# Fitting a nanobody to a SnoaL-like domain

An arginine stands out on one strand of the target, a bacterial SnoaL-like domain-containing protein. Its side chain has two kinds of surface: a charged tip and a hydrocarbon stem.

Target sequence: MDEPDPVQRLEDAINSHDPQRVADCFTPDYRSETPHRPAEGFTGSDRVLANWTAIFTRLPDLRAQVLRRATAGPELWSEWEMVGTGPDGTPVVMCGPVIMTTREGRIGWTRFYLSPVAAPASA

Starting nanobody (VHH) sequence: QLQLVESGGGLVQAGGSMRLSCAASGFTLSYITGWHRQAPGKQRELVAKIAFDTTYYDDSVKGRFTISRDNTKNTVYLQMNSLKVEDTAVYYCAALDKPNRRWYLYWGQGTQVTVSS

Predicted starting complex, target first:
């Protein structure tokens, strides 16, 4: 069943901590680009499933939030924050834009610009 | 002023119970709050944390300690049962938050817990 807002669907899927729900947001031939880390790009929703399975195992408290969104022609632009902690209690904060296009209600292509935020020393 | 204030520490006999409280002022405990401890000569270690509806416990305290959060009181608690001498440490509350739209890890000043045999 198609959803009217693919950004909201992805946010909900991530926050469900169900990696299959996350993978279901993407097309089977999904192409992921990470221009700031070009070796980390990949193809396929099966890779989404594998990646998010590992992420939820390492970060069981991970929560994502979409802060704002915009459109540019066929592209959906969204600004994300993701917050969690590792097993040793070290904070994990990621933020940045995601640019996506959809095909048949699923995400077929992204540029993921999320990057870690260096946690400052205690105030 | 942004701060976390711990309370509830003190001296307790082994096998006893104690509840620590951590109250925030100047910001809301909305994201991730946890308890860490540091025994003399040891590195500070995570004991328990709570984020949204998820909790984590170090293996050394699992089954004995319970973390909880009361958002209406802006307070996080650590209930410590079946205390052991090795639980003796200064306990610190830490919160990851963005009260000024920038992420910081805030620390309290600590409360001493001493478990006597």
């Amino acid at each position: 069943m198609d959803e009217p807002d693919p950004v909201q669907r992805l946010e909900d899927a991530i926050n469900s901590h169900d990696p299959q729900r996350v993978a279901d947001c993407f097309t089977p031939d999904y192409r992921s680009e990470t221009p700031h880390r070009p070796a980390e790009g990949f193809t396929g929703s099966d890779r989404v499933l594998a990646n998010w399975t590992a992420i939820f195992t390492r970060l069981p408290d991970l929560r994502a939030q979409v802060l704002r969104r915009a459109t540019a022609g066929p592209e959906l632009w969204s600004e994300w924050e993701m917050v969690g902690t590792g097993p040793d209690g070290t904070p994990v904060v990621m933020c940045g834009p995601v640019i996506m296009t959809t095909r048949e209600g699923r995400i077929g292509w992204t540029r993921f610009y999320l990057s870690p935020v260096a946690a400052p020393a205690s105030a | 002023q942004l701060q976390l204030v711990e309370s509830g520490g003190g001296l307790v006999q082994a096998g006893g119970s104690m509840r620590l409280s951590c109250a925030a002022s100047g910001f809301t405990l909305s994201y991730i709050t946890g308890w860490h401890r540091q025994a003399p000569g040891k590195q500070r270690e995570l004991v328990a944390k709570i984020a949204f509806d998820t909790t984590y416990y170090d293996d050394s305290v699992k089954g004995r300690f319970t973390i909880s959060r009361d958002n209406t009181k802006n307070t996080v608690y650590l209930q410590m049962n079946s205390l052991k001498v090795e639980d003796t440490a200064v306990y610190y509350c830490a919160a990851l938050d963005k009260p000024n739209r920038r992420w910081y890890l805030y620390w309290g000043q600590g409360t001493q817990v001493t478990v006597s045999s």

All structures and binding changes here are computed by a predictive model, not measured. Residues are numbered sequentially along each chain rather than by an antibody scheme. Mutations are always in the binder, and target residues are labelled as such. Each candidate is made from, and compared with, the working design, the best one so far.

## The binder's three CDR loops

The starting design has no reliably modelled position on the target, so its contacts are unknown. What happens to binding with leucine 96 to valine and tyrosine 106 to histidine, both in CDR3?

Prediction: It likely goes down. This candidate cannot be placed reliably either, so no contact explains the decline.

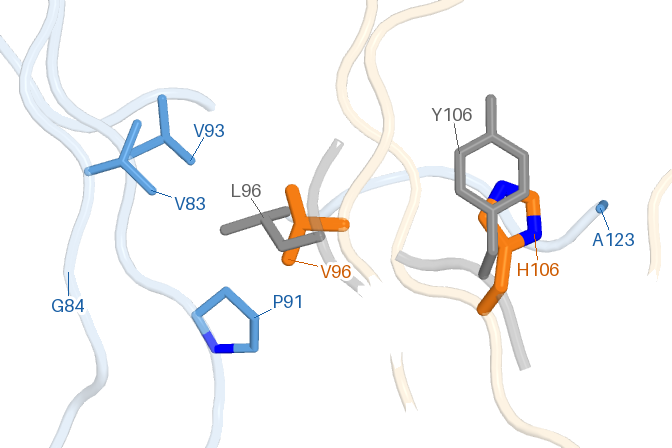
Leucine 96 to valine and tyrosine 106 to histidine, with old side chains gray, new ones orange, and target residues including Val83, Pro91 and Ala123 blue. Only one of the repeated predictions is pictured each time, with dashes for its possible hydrogen bonds; only those that persist from model to model count as bonds in the text.

Should a candidate with isoleucine 32 to alanine in CDR1 and tryptophan 103 to phenylalanine in CDR3 bind worse than the working design?

Prediction: Yes, it is expected to bind worse. Both side chains shrink, but the complex remains too uncertain to show whether either loss matters.

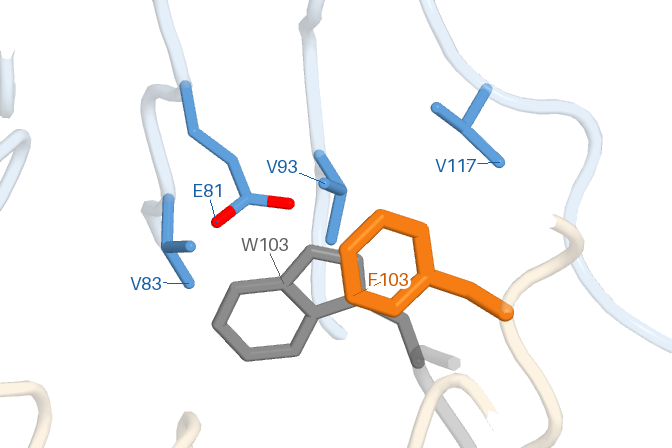
Tryptophan 103 to phenylalanine, with target Glu81, Val83, Val93 and Val117.

Is tyrosine 56 to phenylalanine in CDR2, paired with leucine 105 to proline in CDR3, an improvement or a regression?

Prediction: A regression in computed binding, again without a dependable structure. Proline may constrain CDR3 awkwardly, though its effect is not isolated.

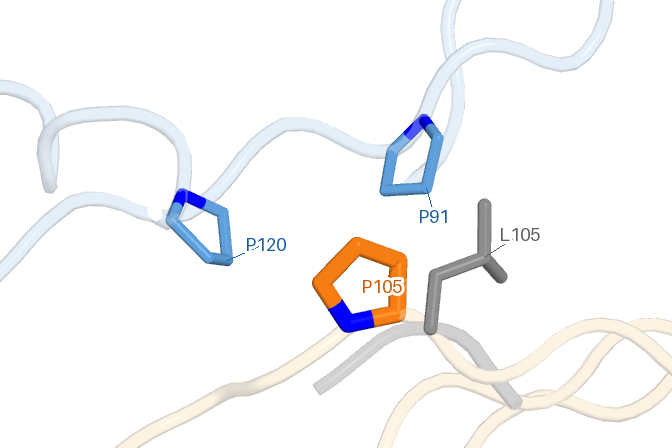
Leucine 105 to proline, with target Pro91 and Pro120.

Should isoleucine 32 to valine and leucine 105 to tryptophan go into affinity maturation?

Prediction: No; the pair is predicted to undermine binding. There are no trustworthy contacts to say why.

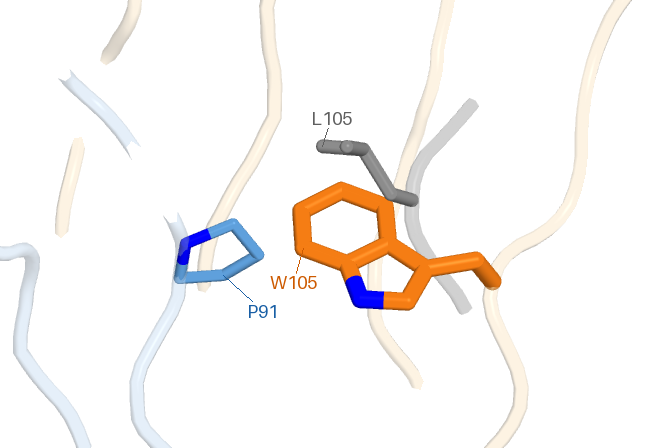
Leucine 105 to tryptophan, with target Pro91.

What happens to binding when CDR2 takes phenylalanine 52 to aspartate and tyrosine 56 to valine?

Prediction: It likely falls. Losing both rings may remove useful packing surface, but the binder's position is still unresolved.

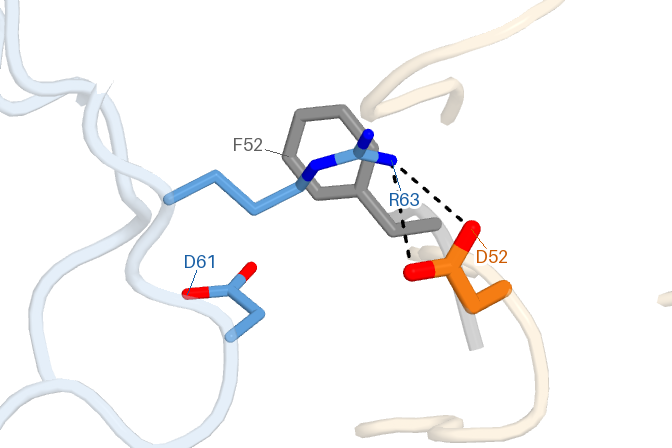
Phenylalanine 52 to aspartate, with target Asp61 and Arg63.

The working design is still the starting sequence. Should alanine 51 to isoleucine in CDR2, with leucine 105 to isoleucine, make it bind worse?

Prediction: No, it is expected to bind far better, and this becomes the working design. The binder now has a defined position. Ile51 rests against target Asp61 and Arg63. Ile105 meets target Pro91, Pro120 and Ser122, and its backbone hydrogen bonds to that of target Ala121. Added bulk at 51 and altered branching at 105 may anchor separate patches, though neither mutation can be credited alone.

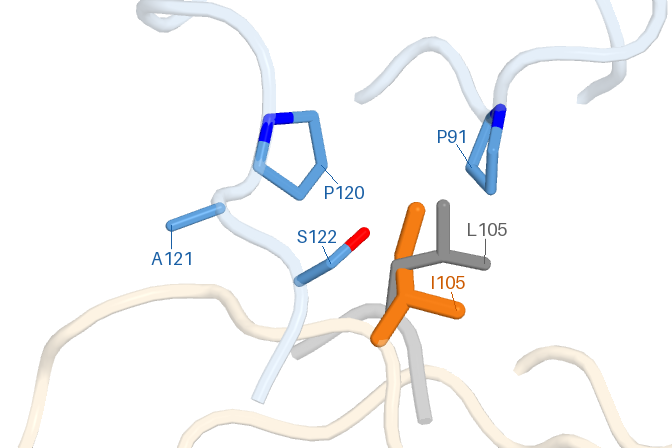
Leucine 105 to isoleucine, with target Pro91, Pro120, Ala121 and Ser122.

## Around target Asp61 and Val83

In CDR2, Lys49 forms a salt bridge with target Asp61 and a hydrogen bond to target Thr85, while Ile105 in CDR3 lies against target Pro91 and Pro120. Is lysine 49 to glycine with isoleucine 105 to valine an improvement or a regression?

Prediction: A large regression in modelled binding, and the binder can no longer be placed reliably. Glycine cannot replace lysine's charge pairing and valine offers less packing surface, so either could contribute.

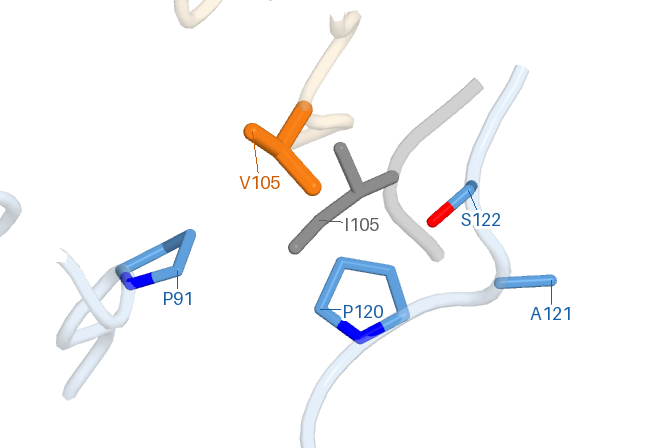
Isoleucine 105 to valine, with target Pro91, Pro120, Ala121 and Ser122.

Phe52 covers target Arg63, Ala64, Gln65 and Val83. Tyr56 leans on target Asp61 and hydrogen bonds to its backbone. Should phenylalanine 52 to glutamate and tyrosine 56 to arginine go forward?

Prediction: No; they are predicted to undermine binding severely, leaving the complex ill defined. Flexible charged chains probably substitute poorly for broad aromatic faces here.

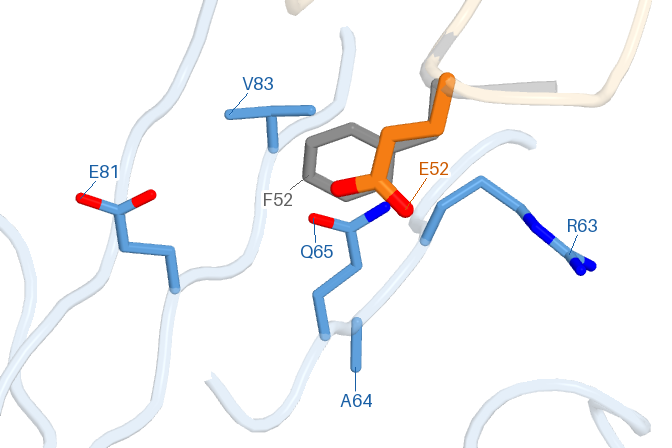
Phenylalanine 52 to glutamate, laid onto the working design's pose, with target Arg63, Ala64, Gln65 and Val83.

Ile32 touches target Val83, and Tyr56 sits on target Asp61. What happens to binding with isoleucine 32 to proline and tyrosine 56 to isoleucine?

Prediction: It likely drops sharply, and no clear arrangement emerges. Proline may distort CDR1, while isoleucine may fit less well than a ring at 56.

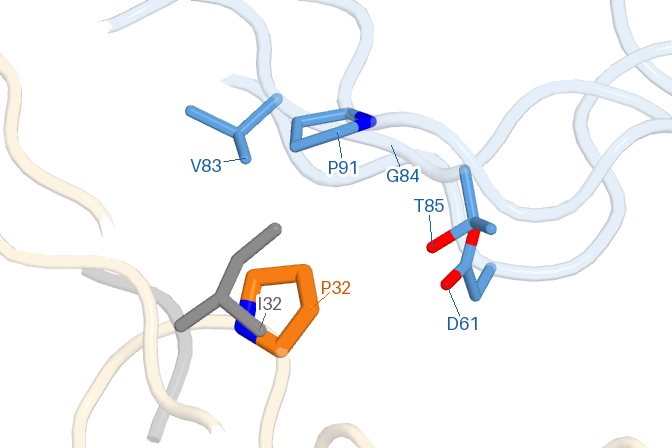
Isoleucine 32 to proline, with target Asp61, Val83, Thr85 and Pro91.

Tyr31 in CDR1 lies against and hydrogen bonds to target Glu81, Ile51 meets target Asp61 and Arg63, and Tyr106 has no consistent partner. Should tyrosine 31 to glycine, isoleucine 51 to asparagine and tyrosine 106 to phenylalanine weaken binding?

Prediction: Yes, the candidate is expected to bind far worse, and its position becomes uncertain. Lost packing at 31 or 51 is a plausible cause.

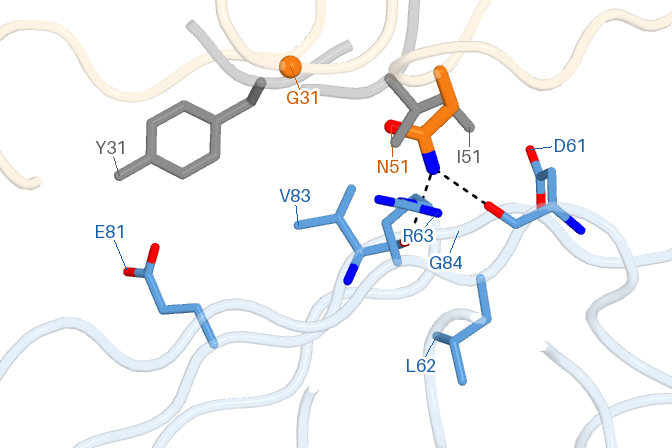
Isoleucine 51 to asparagine and tyrosine 31 to glycine, with target Asp61, Arg63, Glu81 and Val83.

Ile51 and Tyr56 both touch target Asp61, and Ile105 touches target Pro91 and Pro120. Is combining isoleucine 51 to histidine, tyrosine 56 to aspartate and isoleucine 105 to asparagine an improvement or a regression?

Prediction: A regression in computed binding. His51 keeps the old contacts and reaches target Val83, hydrogen bonding to its backbone. However, Asp56 makes no lasting contact, and Asn105 bonds through its backbone to target Ala121 and Ala123 but leaves the prolines. Nearby contacts also shift, with Phe52 losing target Ala64 and Val83. Lost packing, perhaps with repulsion between Asp56 and target Asp61, seems to outweigh the new bonds.

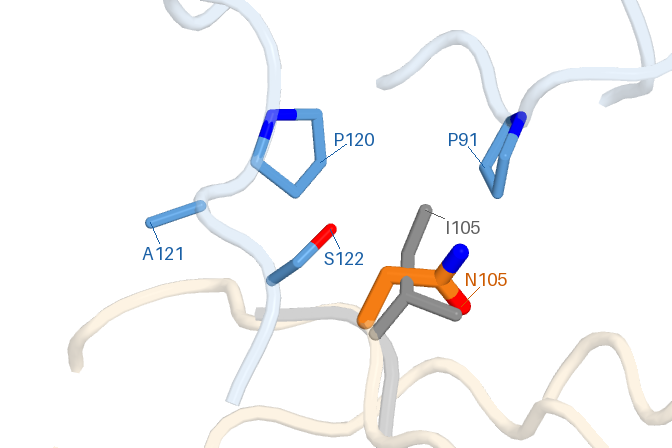
Isoleucine 105 to asparagine, with target Pro91, Pro120, Ala121 and Ser122.

## Target Glu81 and the C-terminal tail

Ser30 in CDR1 and Pro99 in CDR3 have no regular target partners. Trp103 touches target Glu81, Val93 and Pro120 and pairs its backbone with target Ala121. Should serine 30 to arginine, proline 99 to valine and tryptophan 103 to phenylalanine go into affinity maturation?

Prediction: Yes; together they are predicted to boost binding, and all three enter the working design. Arg30 forms a salt bridge with target Glu81 and a hydrogen bond to target Gln65. Phe103 trades target Glu81 for target Val117, while Val99 remains unengaged. Tyr31 and Ile51 also gain contact with target Val83. An acidic residue may be better served by arginine than by a bulky ring, though the effects cannot be separated.

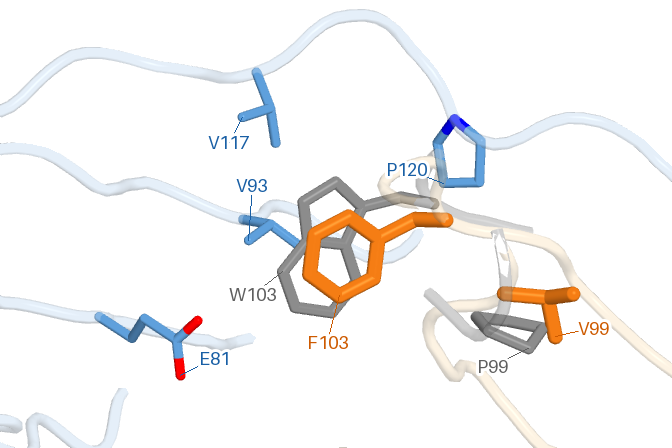
Tryptophan 103 to phenylalanine and proline 99 to valine, with target Glu81, Val93, Val117 and Pro120.

Thr54 in CDR2 touches and hydrogen bonds to target Arg63. Phe103 meets target Val93, Val117 and Pro120, and Ile105 spans target Pro91 and Pro120. What happens to binding with threonine 54 to isoleucine, phenylalanine 103 to tryptophan and isoleucine 105 to leucine?

Prediction: It likely falls steeply. Ile54 touches target Arg63 without the hydrogen bond, Trp103 adds target Glu81 and Val83, and Leu105 loses target Pro120. Tyr31 and Ile51 lose target Val83, and Phe52 loses target Ala64. The larger ring may gain contacts at its neighbours' expense, while leucine may fit the prolines less well.

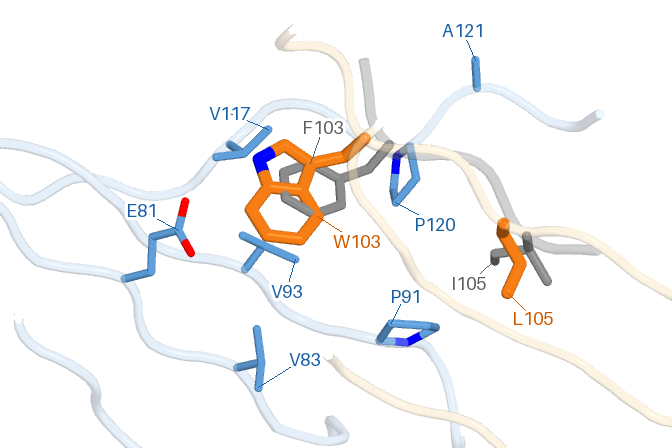
Phenylalanine 103 to tryptophan and isoleucine 105 to leucine, with target Glu81, Val83, Pro91 and Pro120.

## Target Arg63 and the wider interface

Ile51 rests on target Asp61, Arg63 and Val83, and Thr54 hydrogen bonds to target Arg63. Should a candidate with isoleucine 51 to leucine and threonine 54 to glycine bind worse than the working design?

Prediction: Yes, modelled binding is far worse, with no dependable placement. Leucine's different branching may spoil the fit, or glycine may loosen CDR2.

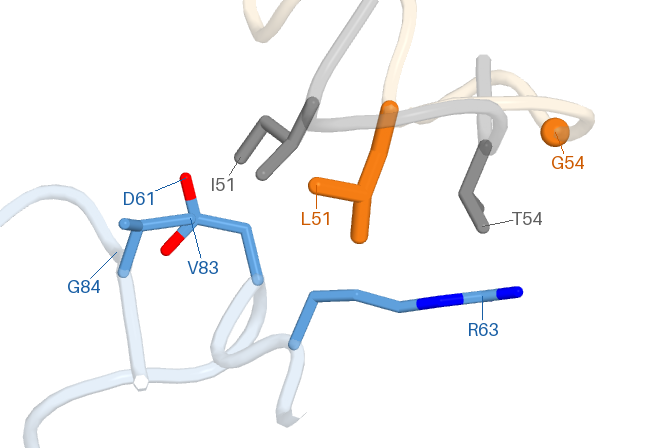
Isoleucine 51 to leucine and threonine 54 to glycine, with target Asp61, Arg63 and Val83.

Tyr31 hydrogen bonds to target Glu81, Phe103 sits against target Val93, Val117 and Pro120, and Tyr104 touches target Ala121 and Ala123. Are tyrosine 31 to phenylalanine, phenylalanine 103 to serine and tyrosine 104 to aspartate together an improvement or a regression?

Prediction: A large regression in predicted binding, and the interface becomes unresolved. Removing the CDR3 rings probably strips packing from the target's tail, and the missing hydroxyl at 31 may add to the cost.

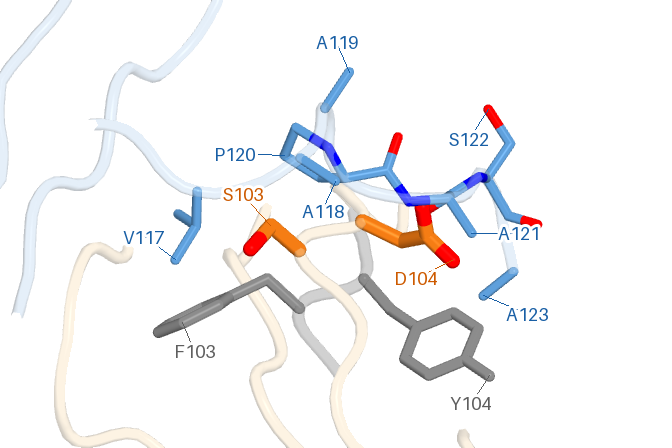
Phenylalanine 103 to serine and tyrosine 104 to aspartate, laid onto the working design's pose, with target Val117 through Ala123.

Lys49 pairs with target Asp61 and hydrogen bonds to target Thr85, while Thr54 engages target Arg63. Should lysine 49 to tyrosine and threonine 54 to tyrosine go forward?

Prediction: No; they are expected to weaken binding greatly. No reliable contacts remain to inspect, but the lost positive charge and crowding at 54 are plausible causes.

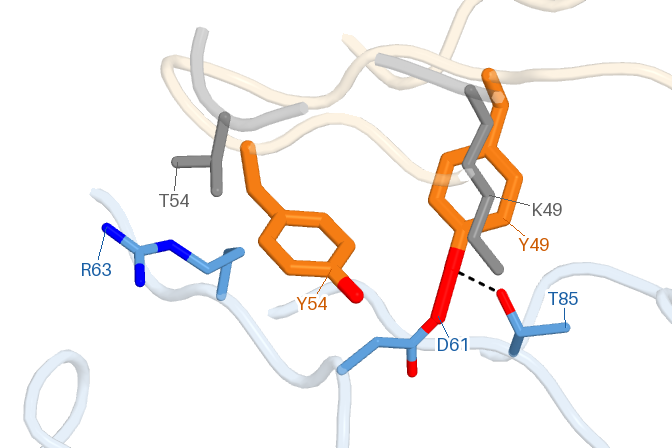
Lysine 49 to tyrosine and threonine 54 to tyrosine, with target Asp61, Arg63 and Thr85.

Thr54 hydrogen bonds to target Arg63, and Tyr56 to the backbone of target Asp61. What happens to binding with threonine 54 to alanine and tyrosine 56 to phenylalanine?

Prediction: It likely goes up, and both mutations join the working design. Ala54 still touches target Arg63 and Phe56 still touches target Asp61, but both hydrogen bonds disappear. The contacts do not explain the gain; perhaps those bonds fail to repay the cost of taking hydroxyls out of water.

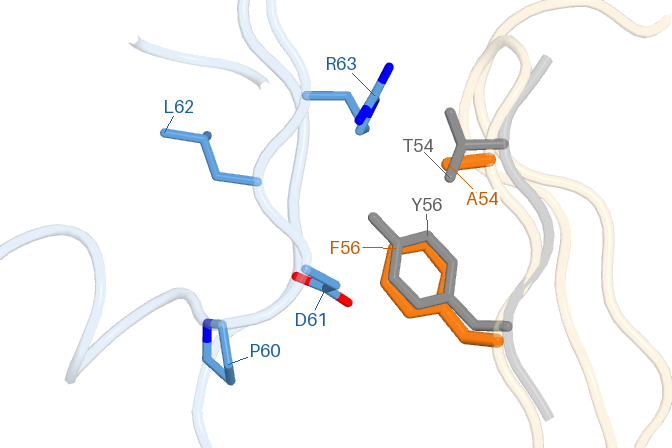
Tyrosine 56 to phenylalanine and threonine 54 to alanine, with target Pro60 through Arg63.

## The whole interface

This last candidate is the best overall, with a confidently modelled interface and far better predicted binding than the start. Its new residues are Arg30, Ile51, Ala54, Phe56, Val99, Phe103 and Ile105.

Final sequence: QLQLVESGGGLVQAGGSMRLSCAASGFTLRYITGWHRQAPGKQRELVAKIIFDATFYDDSVKGRFTISRDNTKNTVYLQMNSLKVEDTAVYYCAALDKVNRRFYIYWGQGTQVTVSS

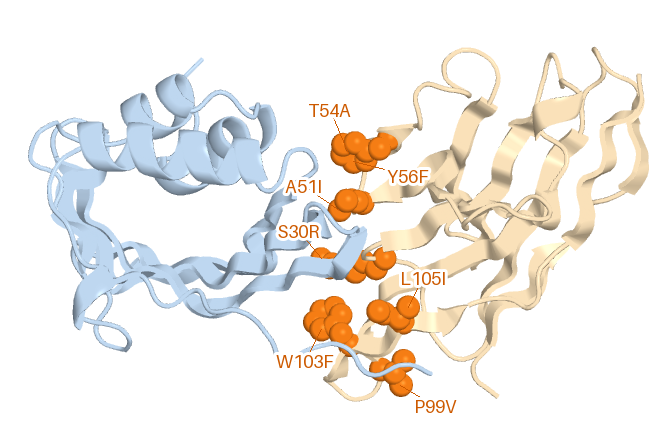
The final complex, with the target pale blue, the binder pale orange and side chains that differ from the start as orange spheres.

Around target Asp61, Arg63 and Val83, the predictions favor nonpolar packing from Ile32, Ile51, Phe52 and Phe56, with a small alanine at 54. Complementary charges accompany it: Lys49 faces target Asp61, Asp53 faces target Arg63, and Arg30 and Lys98 face target Glu81, which also hydrogen bonds to Tyr31.

At target Pro91, Val93 and the tail, they favor a largely nonpolar CDR3, with Leu96, Phe103, Tyr104 and Ile105 supplying surface and the backbones of 103 and 105 bonding to the tail.

They disfavor combinations that remove Lys49, replace contacting rings with small or charged residues, introduce proline at 32 or 105, or exchange isoleucine at 51 or 105, even for leucine. These lessons all come from grouped mutations. Phe56 and Phe103 each appear in both a rejected candidate and an accepted one, so the predictions favor judging a side chain together with its neighbours.